User: A nanobody covers a mostly helical surface, with its adjoining loops, on a transcriptional repressor from Paenibacillus, possibly a single domain of that protein.

Target sequence: MTNYDLNAALQKLEQQNIHLSPQRMAVLEYLYSAEGYRGVDDILKSLVPRYRTLNASTVYNHLRVFRRLGMVKEVTIGGSARRYEAAS

Starting nanobody: QVQLQESGGGLVQAGGSLRLSCAVSGSIFSLLWVGWYRQAPGKQREFVASIWPDGSTRYRDSVKGRFTISRDNAKNTVYLQMNSLKPEDTAVYYCNAINLGTSTNPRFDQYWGQGTQVTVSS

The predicted pose of the binder on its target:
Amino acid sequence: MTNYDLNAALQKLEQQNIHLSPQRMAVLEYLYSAEGYRGVDDILKSLVPRYRTLNASTVYNHLRVFRRLGMVKEVTIGGSARRYEAAS
Amino acid sequence: QVQLQESGGGLVQAGGSLRLSCAVSGSIFSLLWVGWYRQAPGKQREFVASIWPDGSTRYRDSVKGRFTISRDNAKNTVYLQMNSLKPEDTAVYYCNAINLGTSTNPRFDQYWGQGTQVTVSS
């Protein structure tokens, strides 16, 4: 299992030629600051003040990339509620 | 060349306070995201707190309410005020800067300090 912190995760994204942006960095930063699993609604609540047009679809797209690279774990709670945690 | 110098670490009893400083030279400070990480022996380095160029902050859940990050653009310095310290806060604290660049020329260059030891005795 690859162990990441925010900085290692950003380096990995760059190595994979994945577009880096302040918004994508902010999602990773949130996940690495959180202890335990968080939902997309939690991420939105935290980031919408800075990125006022951010929506759930965009957050899910960020998370899909992170999950593909092993940076984020996904679990399902209560049948269909998806939660996310930084893998390291 | 960008250099980060941490200071303010030391030995303190539980419940006490310390203020860490991270002085930055050789870069445009106004473009920097600055964060603090910590690493205890045998553990992985973990995020503690950060401050963005626009002043927005983020804290690790376990330090929220006890630690405050701030920046002084005139002195090119970021501070981490640590209150209500606990033995589990014992670690080497590292300052980290990321040059975000501008919206038309984004960057993500990373820079690290050498670390400062914080020891909290019970």

What does that surface offer?

Model: Numbering runs sequentially along each chain, with no antibody scheme. The target presents nonpolar Leu6, Leu20, Pro22 and Met25, polar Asn7 and Ser33, and charged Asp5, Glu29, Glu35, Arg38 and Arg50. The nanobody meets them with CDR2, parts of CDR1 and CDR3, and its framework. All structures and effects here come from a prediction model, and real binding may differ.

User: The first variant is Arg58Met+Tyr59Leu, in CDR2. Binder Arg58 lies against target Glu29, Tyr30 and Ser33 and hydrogen-bonds to Ser46, while binder Tyr59 grazes Ser33. What happens?

Model: The pair is predicted to be harmless, with no real gain, so the starting design remains the running best. Met58 keeps the packing without the hydrogen bond, Leu59 still grazes Ser33, and binder Phe47 gains contact with target Tyr32. Methionine's long, flexible chain may stand in for arginine's.

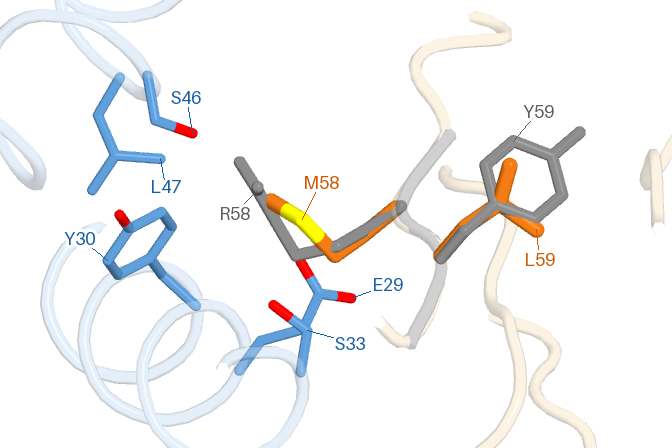
Arg58Met+Tyr59Leu near target Glu29, Tyr30, Ser33 and Ser46, with old side chains gray, new ones orange and target residues blue. Throughout, dashed lines are the polar contacts of just the one model drawn; only those that persist from model to model count as bonds in the text.

User: What about Ser50Thr+Ser56Thr? In CDR2, Ser50 hydrogen-bonds to target Glu29, and Ser56 rests against target Arg50.

Model: Predicted affinity falls sharply, and the model cannot place the nanobody reliably. Threonine keeps the hydroxyl but adds a methyl group, which might crowd a tight site. This pair alone cannot show which position objects.

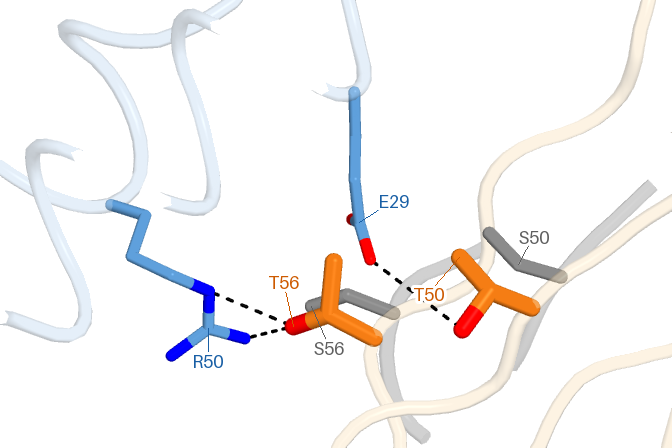
Ser50Thr+Ser56Thr with target Glu29 and Arg50.

User: And Trp33Met+Asn96Thr? Trp33 in CDR1 touches target Leu6 and Met25 and hydrogen-bonds to Glu29. Asn96 in CDR3 hydrogen-bonds to target Asn7.

Model: This variant is far less likely to bind, by the model, and has no dependable pose. Methionine lacks tryptophan's broad ring and its NH donor, and threonine is shorter than asparagine. Either change could be responsible.

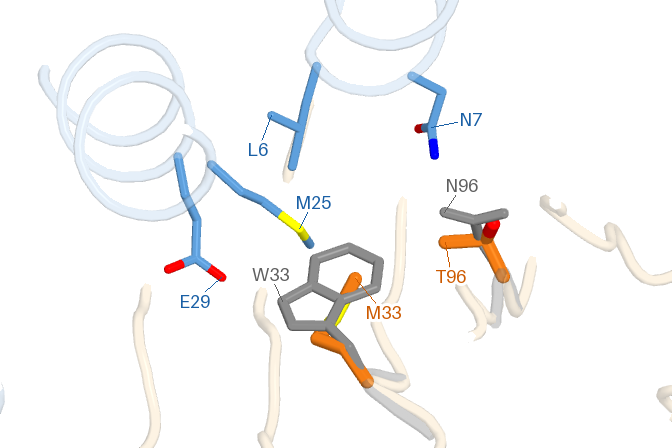
Trp33Met+Asn96Thr laid onto the earlier pose, with target Leu6, Asn7, Met25 and Glu29.

User: How does Arg58Glu fare, replacing the arginine that lies along target Glu29, Tyr30 and Ser33 and bonds to Ser46?

Model: It is predicted to destabilize the complex severely, leaving the binding geometry uncertain. The mutation would put a negative charge beside target Glu29, so repulsion is a likely cause.

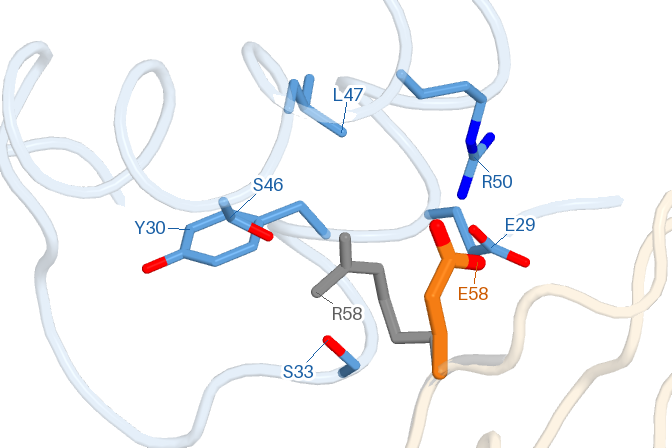
Arg58Glu laid onto the earlier pose, with target Glu29, Tyr30, Ser33 and Ser46.

User: Next is Tyr59Ser+Ile98Met. Tyr59 brushes target Ser33, and Ile98 in CDR3 only just reaches target Leu10 and Met25.

Model: Predicted affinity rises, and this becomes the running best. Met98 settles against Leu10 and Met25, while Ser59 still only brushes Ser33. Binder Arg60 loses its packing against target Glu35 but keeps the salt bridge. The longer, unbranched methionine plausibly fills the nonpolar patch better, though the pair does not separate the two contributions.

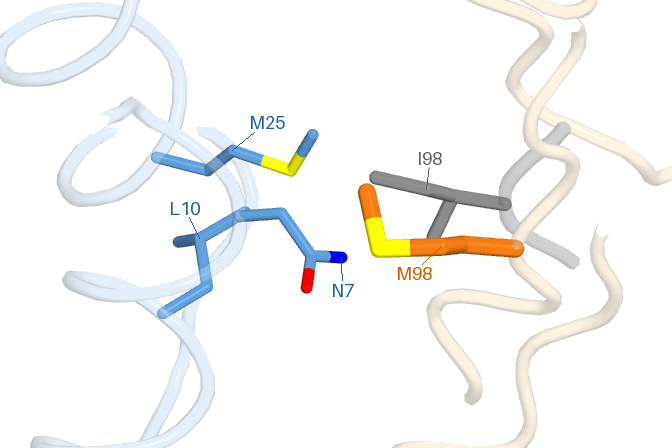
Ile98Met with target Asn7, Leu10 and Met25.

User: On that background, what does Ser50Phe+Phe108Arg do? Ser50 bonds to target Glu29, and Phe108 in CDR3 now covers target Leu10, Gln11, Glu14 and Leu20.

Model: It is expected to hurt badly, and no trustworthy pose emerges. Phe50 swaps a small hydroxyl for a bulky ring, while Arg108 would bring charge to a partly nonpolar patch. Either could outweigh any attraction between Arg108 and Glu14.

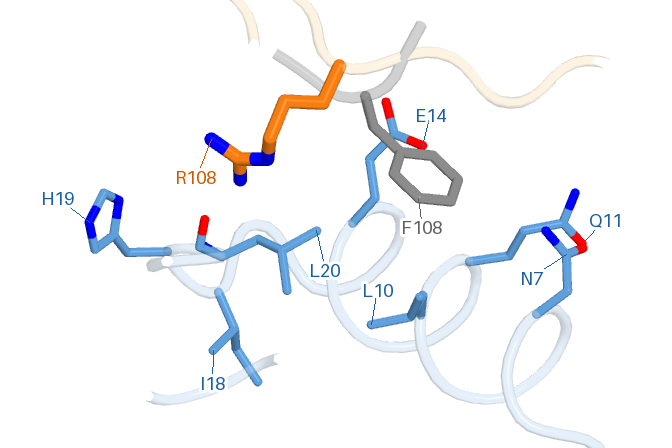
Phe108Arg laid onto the earlier pose, with target Leu10, Gln11, Glu14 and Leu20.

User: Then Trp52Phe+Ser103Thr? Trp52 in CDR2 spans target Pro22, Met25, Ala26, Glu29 and Arg50, and hydrogen-bonds to Glu29. Ser103 in CDR3 skims target His19.

Model: The pair is predicted to be very harmful. Phe52 touches the same residues but cannot donate the hydrogen bond. Binder Thr102 and Thr103 gain backbone hydrogen bonds to His19, and binder Leu100 gains contact with target Leu20 and Pro22. Meanwhile, binder Trp33 loses target Leu6, and binder Tyr37 loses target Asp5. The missing bond to Glu29 is a plausible cause, but it is not isolated.

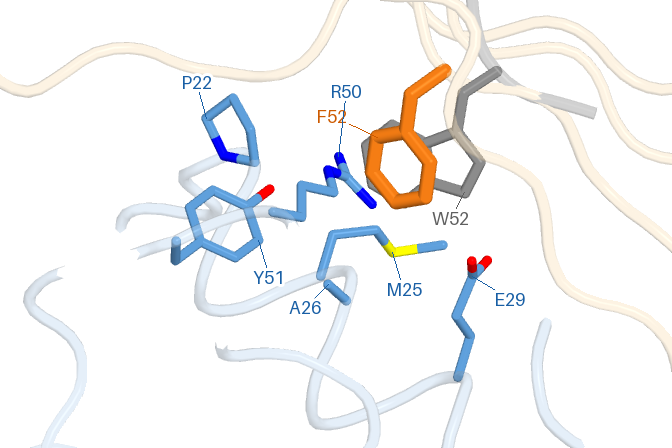
Trp52Phe with target Pro22, Met25, Ala26, Glu29 and Arg50.

User: What if Trp52Glu alone replaces that ring, which covers the same patch and bonds to target Glu29?

Model: Predicted affinity drops steeply, and the model finds no convincing placement. Glutamate could in principle pair with target Arg50, but it gives up the aromatic surface and sets an acid near Glu29. Both replacements at position 52 lack the ring NH, consistent with that donor mattering.

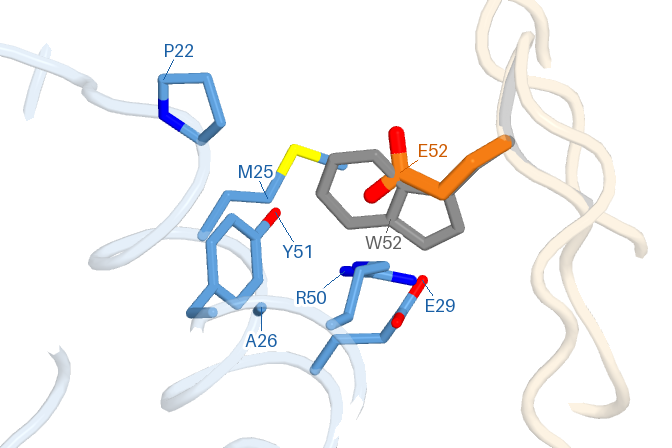
Trp52Glu laid onto the earlier pose, with target Pro22, Met25, Ala26, Glu29 and Arg50.

User: How about Leu100Pro? This CDR3 leucine sits against target Met25.

Model: It is predicted to be helpful and is carried forward as the running best. Pro100 only lightly touches target Leu20, Pro22 and Met25, while binder Asn96 shows a hydrogen bond to target Asn7 that the previous running best lacks. Proline's own contacts do not explain the gain. Its restricted backbone may hold CDR3 in a favorable shape.

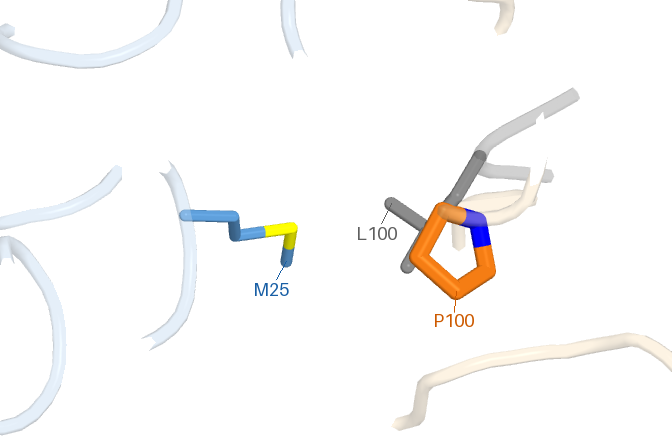
Leu100Pro with target Met25.

User: And Gln110Leu, where the CDR3 glutamine hydrogen-bonds to target Asn7?

Model: That is expected to hurt. Leu110 rests against target Gln11 instead, and its side chain cannot bond to Asn7. The new packing apparently does not repay the lost amide interaction.

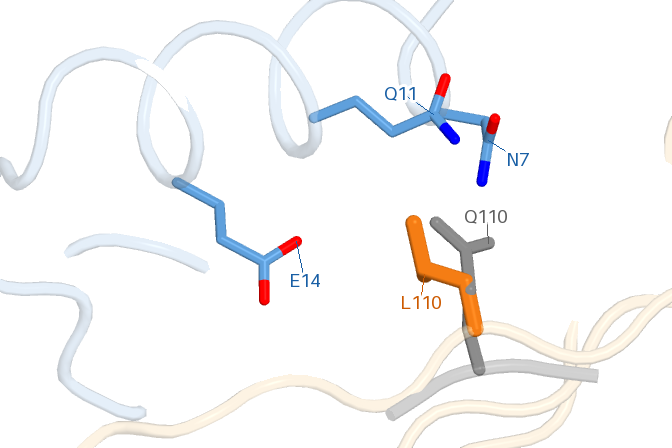
Gln110Leu with target Asn7, Gln11 and Glu14.

User: What about Ser50Thr+Ser56Asn, changing the serines that bond to target Glu29 and touch target Arg50, respectively?

Model: The complex is predicted to be strongly destabilized, with no reliable pose. Every variant so far that enlarges binder Ser50 fares badly, suggesting little room beside Glu29, although each carries a second mutation.

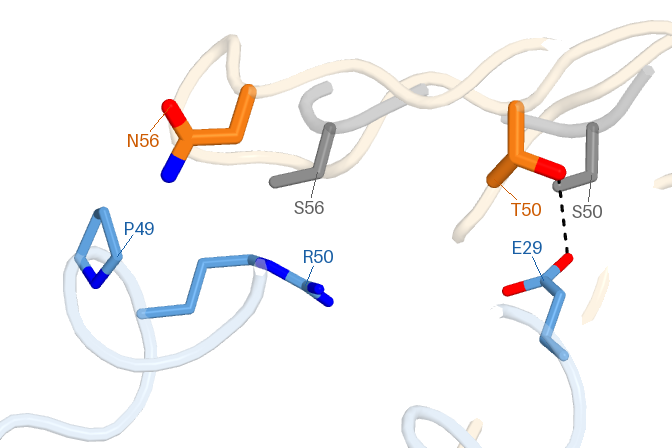
Ser50Thr+Ser56Asn with target Glu29, Pro49 and Arg50.

User: In CDR3, Asn105 makes a backbone hydrogen bond with target His19, and Pro106 grazes that residue. What does Asn105Thr+Pro106Arg do?

Model: It makes the nanobody less likely to bind, by the model. Arg106 hydrogen-bonds to target Asn17, but Thr105 has no consistent contact, and the bond from binder Asn96 to target Asn7 disappears. Replacing asparagine and proline together may change the loop's preferred turn.

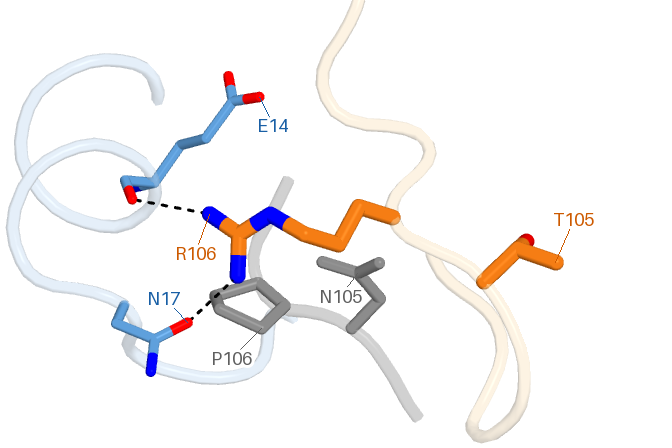
Asn105Thr+Pro106Arg with target Glu14 and Asn17, the old binder laid onto the new pose.

User: Consider Arg58Leu. The arginine still contacts target Glu29, Tyr30 and Ser33 and bonds to Ser46.

Model: Predicted affinity falls. Leu58 keeps Glu29 and Ser33 but loses Tyr30 and the Ser46 bond. The methionine variant also lacks that bond yet holds level, so leucine's shorter reach toward Tyr30 seems the better explanation.

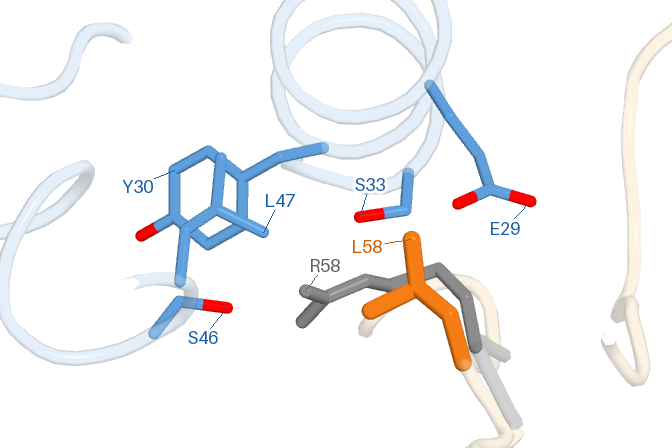
Arg58Leu with target Glu29, Tyr30, Ser33 and Ser46.

User: Ser59Tyr restores the original residue where serine makes only faint contact with target Ser33. Does it matter?

Model: The reversal is predicted to be harmful. Tyr59 touches Ser33 just as faintly. Binder Arg60 regains its packing against target Glu35, but binder Ser103 loses a backbone hydrogen bond to target His19. Serine therefore contributes in this background, perhaps indirectly, since the local contacts do not explain it.

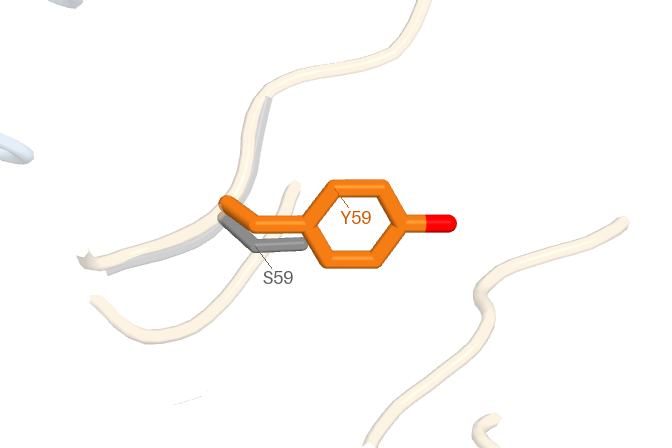
Ser59Tyr, with no target residue close enough to be drawn.

User: What of Arg58Leu+Thr104Tyr? Arg58 has its contacts with target Glu29, Tyr30, Ser33 and Ser46, and Thr104 in CDR3 skims target His19.

Model: Together they are expected to hurt greatly, more than Arg58Leu alone. Leu58 again keeps only Glu29 and Ser33, and Tyr104 finds no lasting partner. The extra cost points to the tyrosine, whose bulk may suit this stretch of loop poorly.

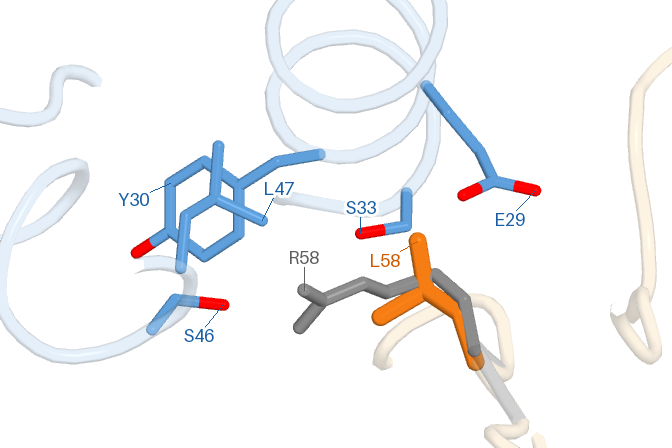
Arg58Leu with target Glu29, Tyr30, Ser33 and Ser46.

User: And Asn105Thr+Gln110Leu, at the residues that bond to target His19 through the backbone and to target Asn7, respectively?

Model: Predicted affinity falls a long way, further than with Gln110Leu alone. Thr105 makes no stable contact, and Leu110 lies against target Gln11. Binder Asn96 loses its bond to Asn7, binder Ser103 loses its bond to His19, and binder Tyr37 no longer touches target Asp5. Thr105 seems to compound the damage, perhaps by loosening the loop beside His19.

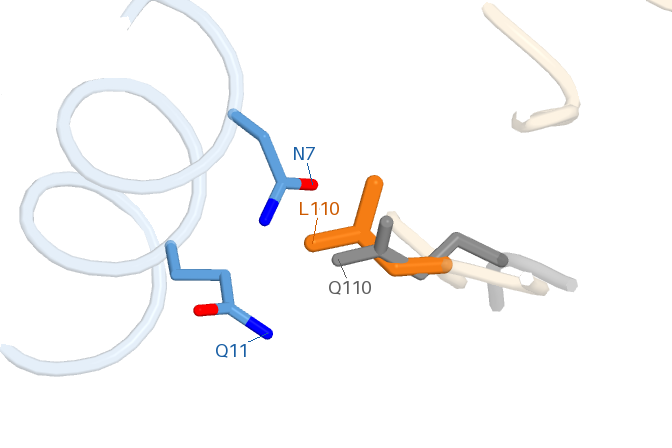
Gln110Leu with target Asn7 and Gln11.

User: How does Ser56Thr do by itself, at the serine resting against target Arg50?

Model: It is predicted to be harmless, about level with the running best, which stays unchanged. Thr56 keeps the Arg50 contact, so the methyl group seems to fit. This points to Ser50Thr as the problem in the earlier double-threonine variant, although the background differs.

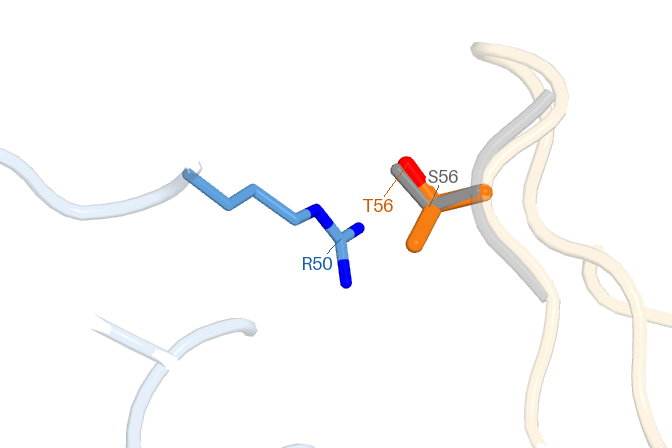
Ser56Thr with target Arg50.

User: Which design comes out best overall, and what does this target want?

Model: The best carries Tyr59Ser+Ile98Met+Leu100Pro. It is far more likely to bind than the start, by the model, and its predicted interface is confident.

Final nanobody: QVQLQESGGGLVQAGGSLRLSCAVSGSIFSLLWVGWYRQAPGKQREFVASIWPDGSTRSRDSVKGRFTISRDNAKNTVYLQMNSLKPEDTAVYYCNAMNPGTSTNPRFDQYWGQGTQVTVSS

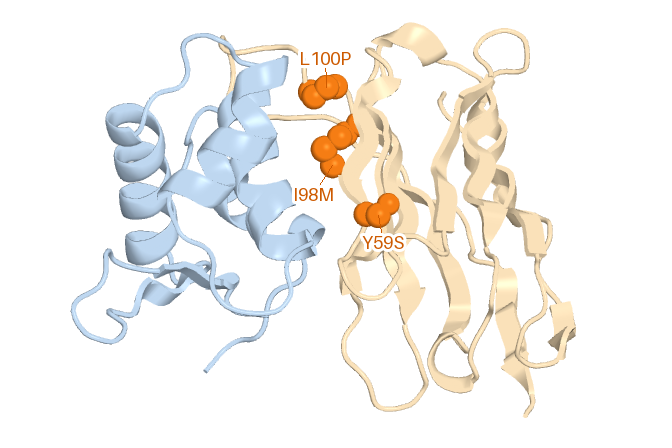
The whole final complex, with the target pale blue, the binder pale orange and side chains that differ from the start as orange spheres.

The predictions favor surrounding target Glu29 with hydrogen-bond donors: binder Trp33 and Trp52, whose rings also cover the surface around target Met25, and a small Ser50. Binder position 58 suits a long side chain that reaches target Tyr30, such as arginine or methionine, while position 56 accepts serine or threonine.

In CDR3, they favor Met98 and Phe108 over the patch around target Leu10, the amides Asn96 and Gln110 at target Asn7, and backbone bonds from Ser103 and Asn105 to target His19. Pro100 and, in CDR2, Ser59 are preferred despite little direct contact. The framework adds salt bridges from Arg45, Arg60 and Asp61 to target Asp5, Glu35 and Arg38, respectively, though no variant tests these.

The predictions argue against acids at binder positions 52 and 58, leucine at 58 or 110, and tyrosine at 59. With less certainty, because the evidence comes from paired mutations, they also disfavor enlarging Ser50, replacing Trp33 or Phe108, and disturbing the loop beside target His19.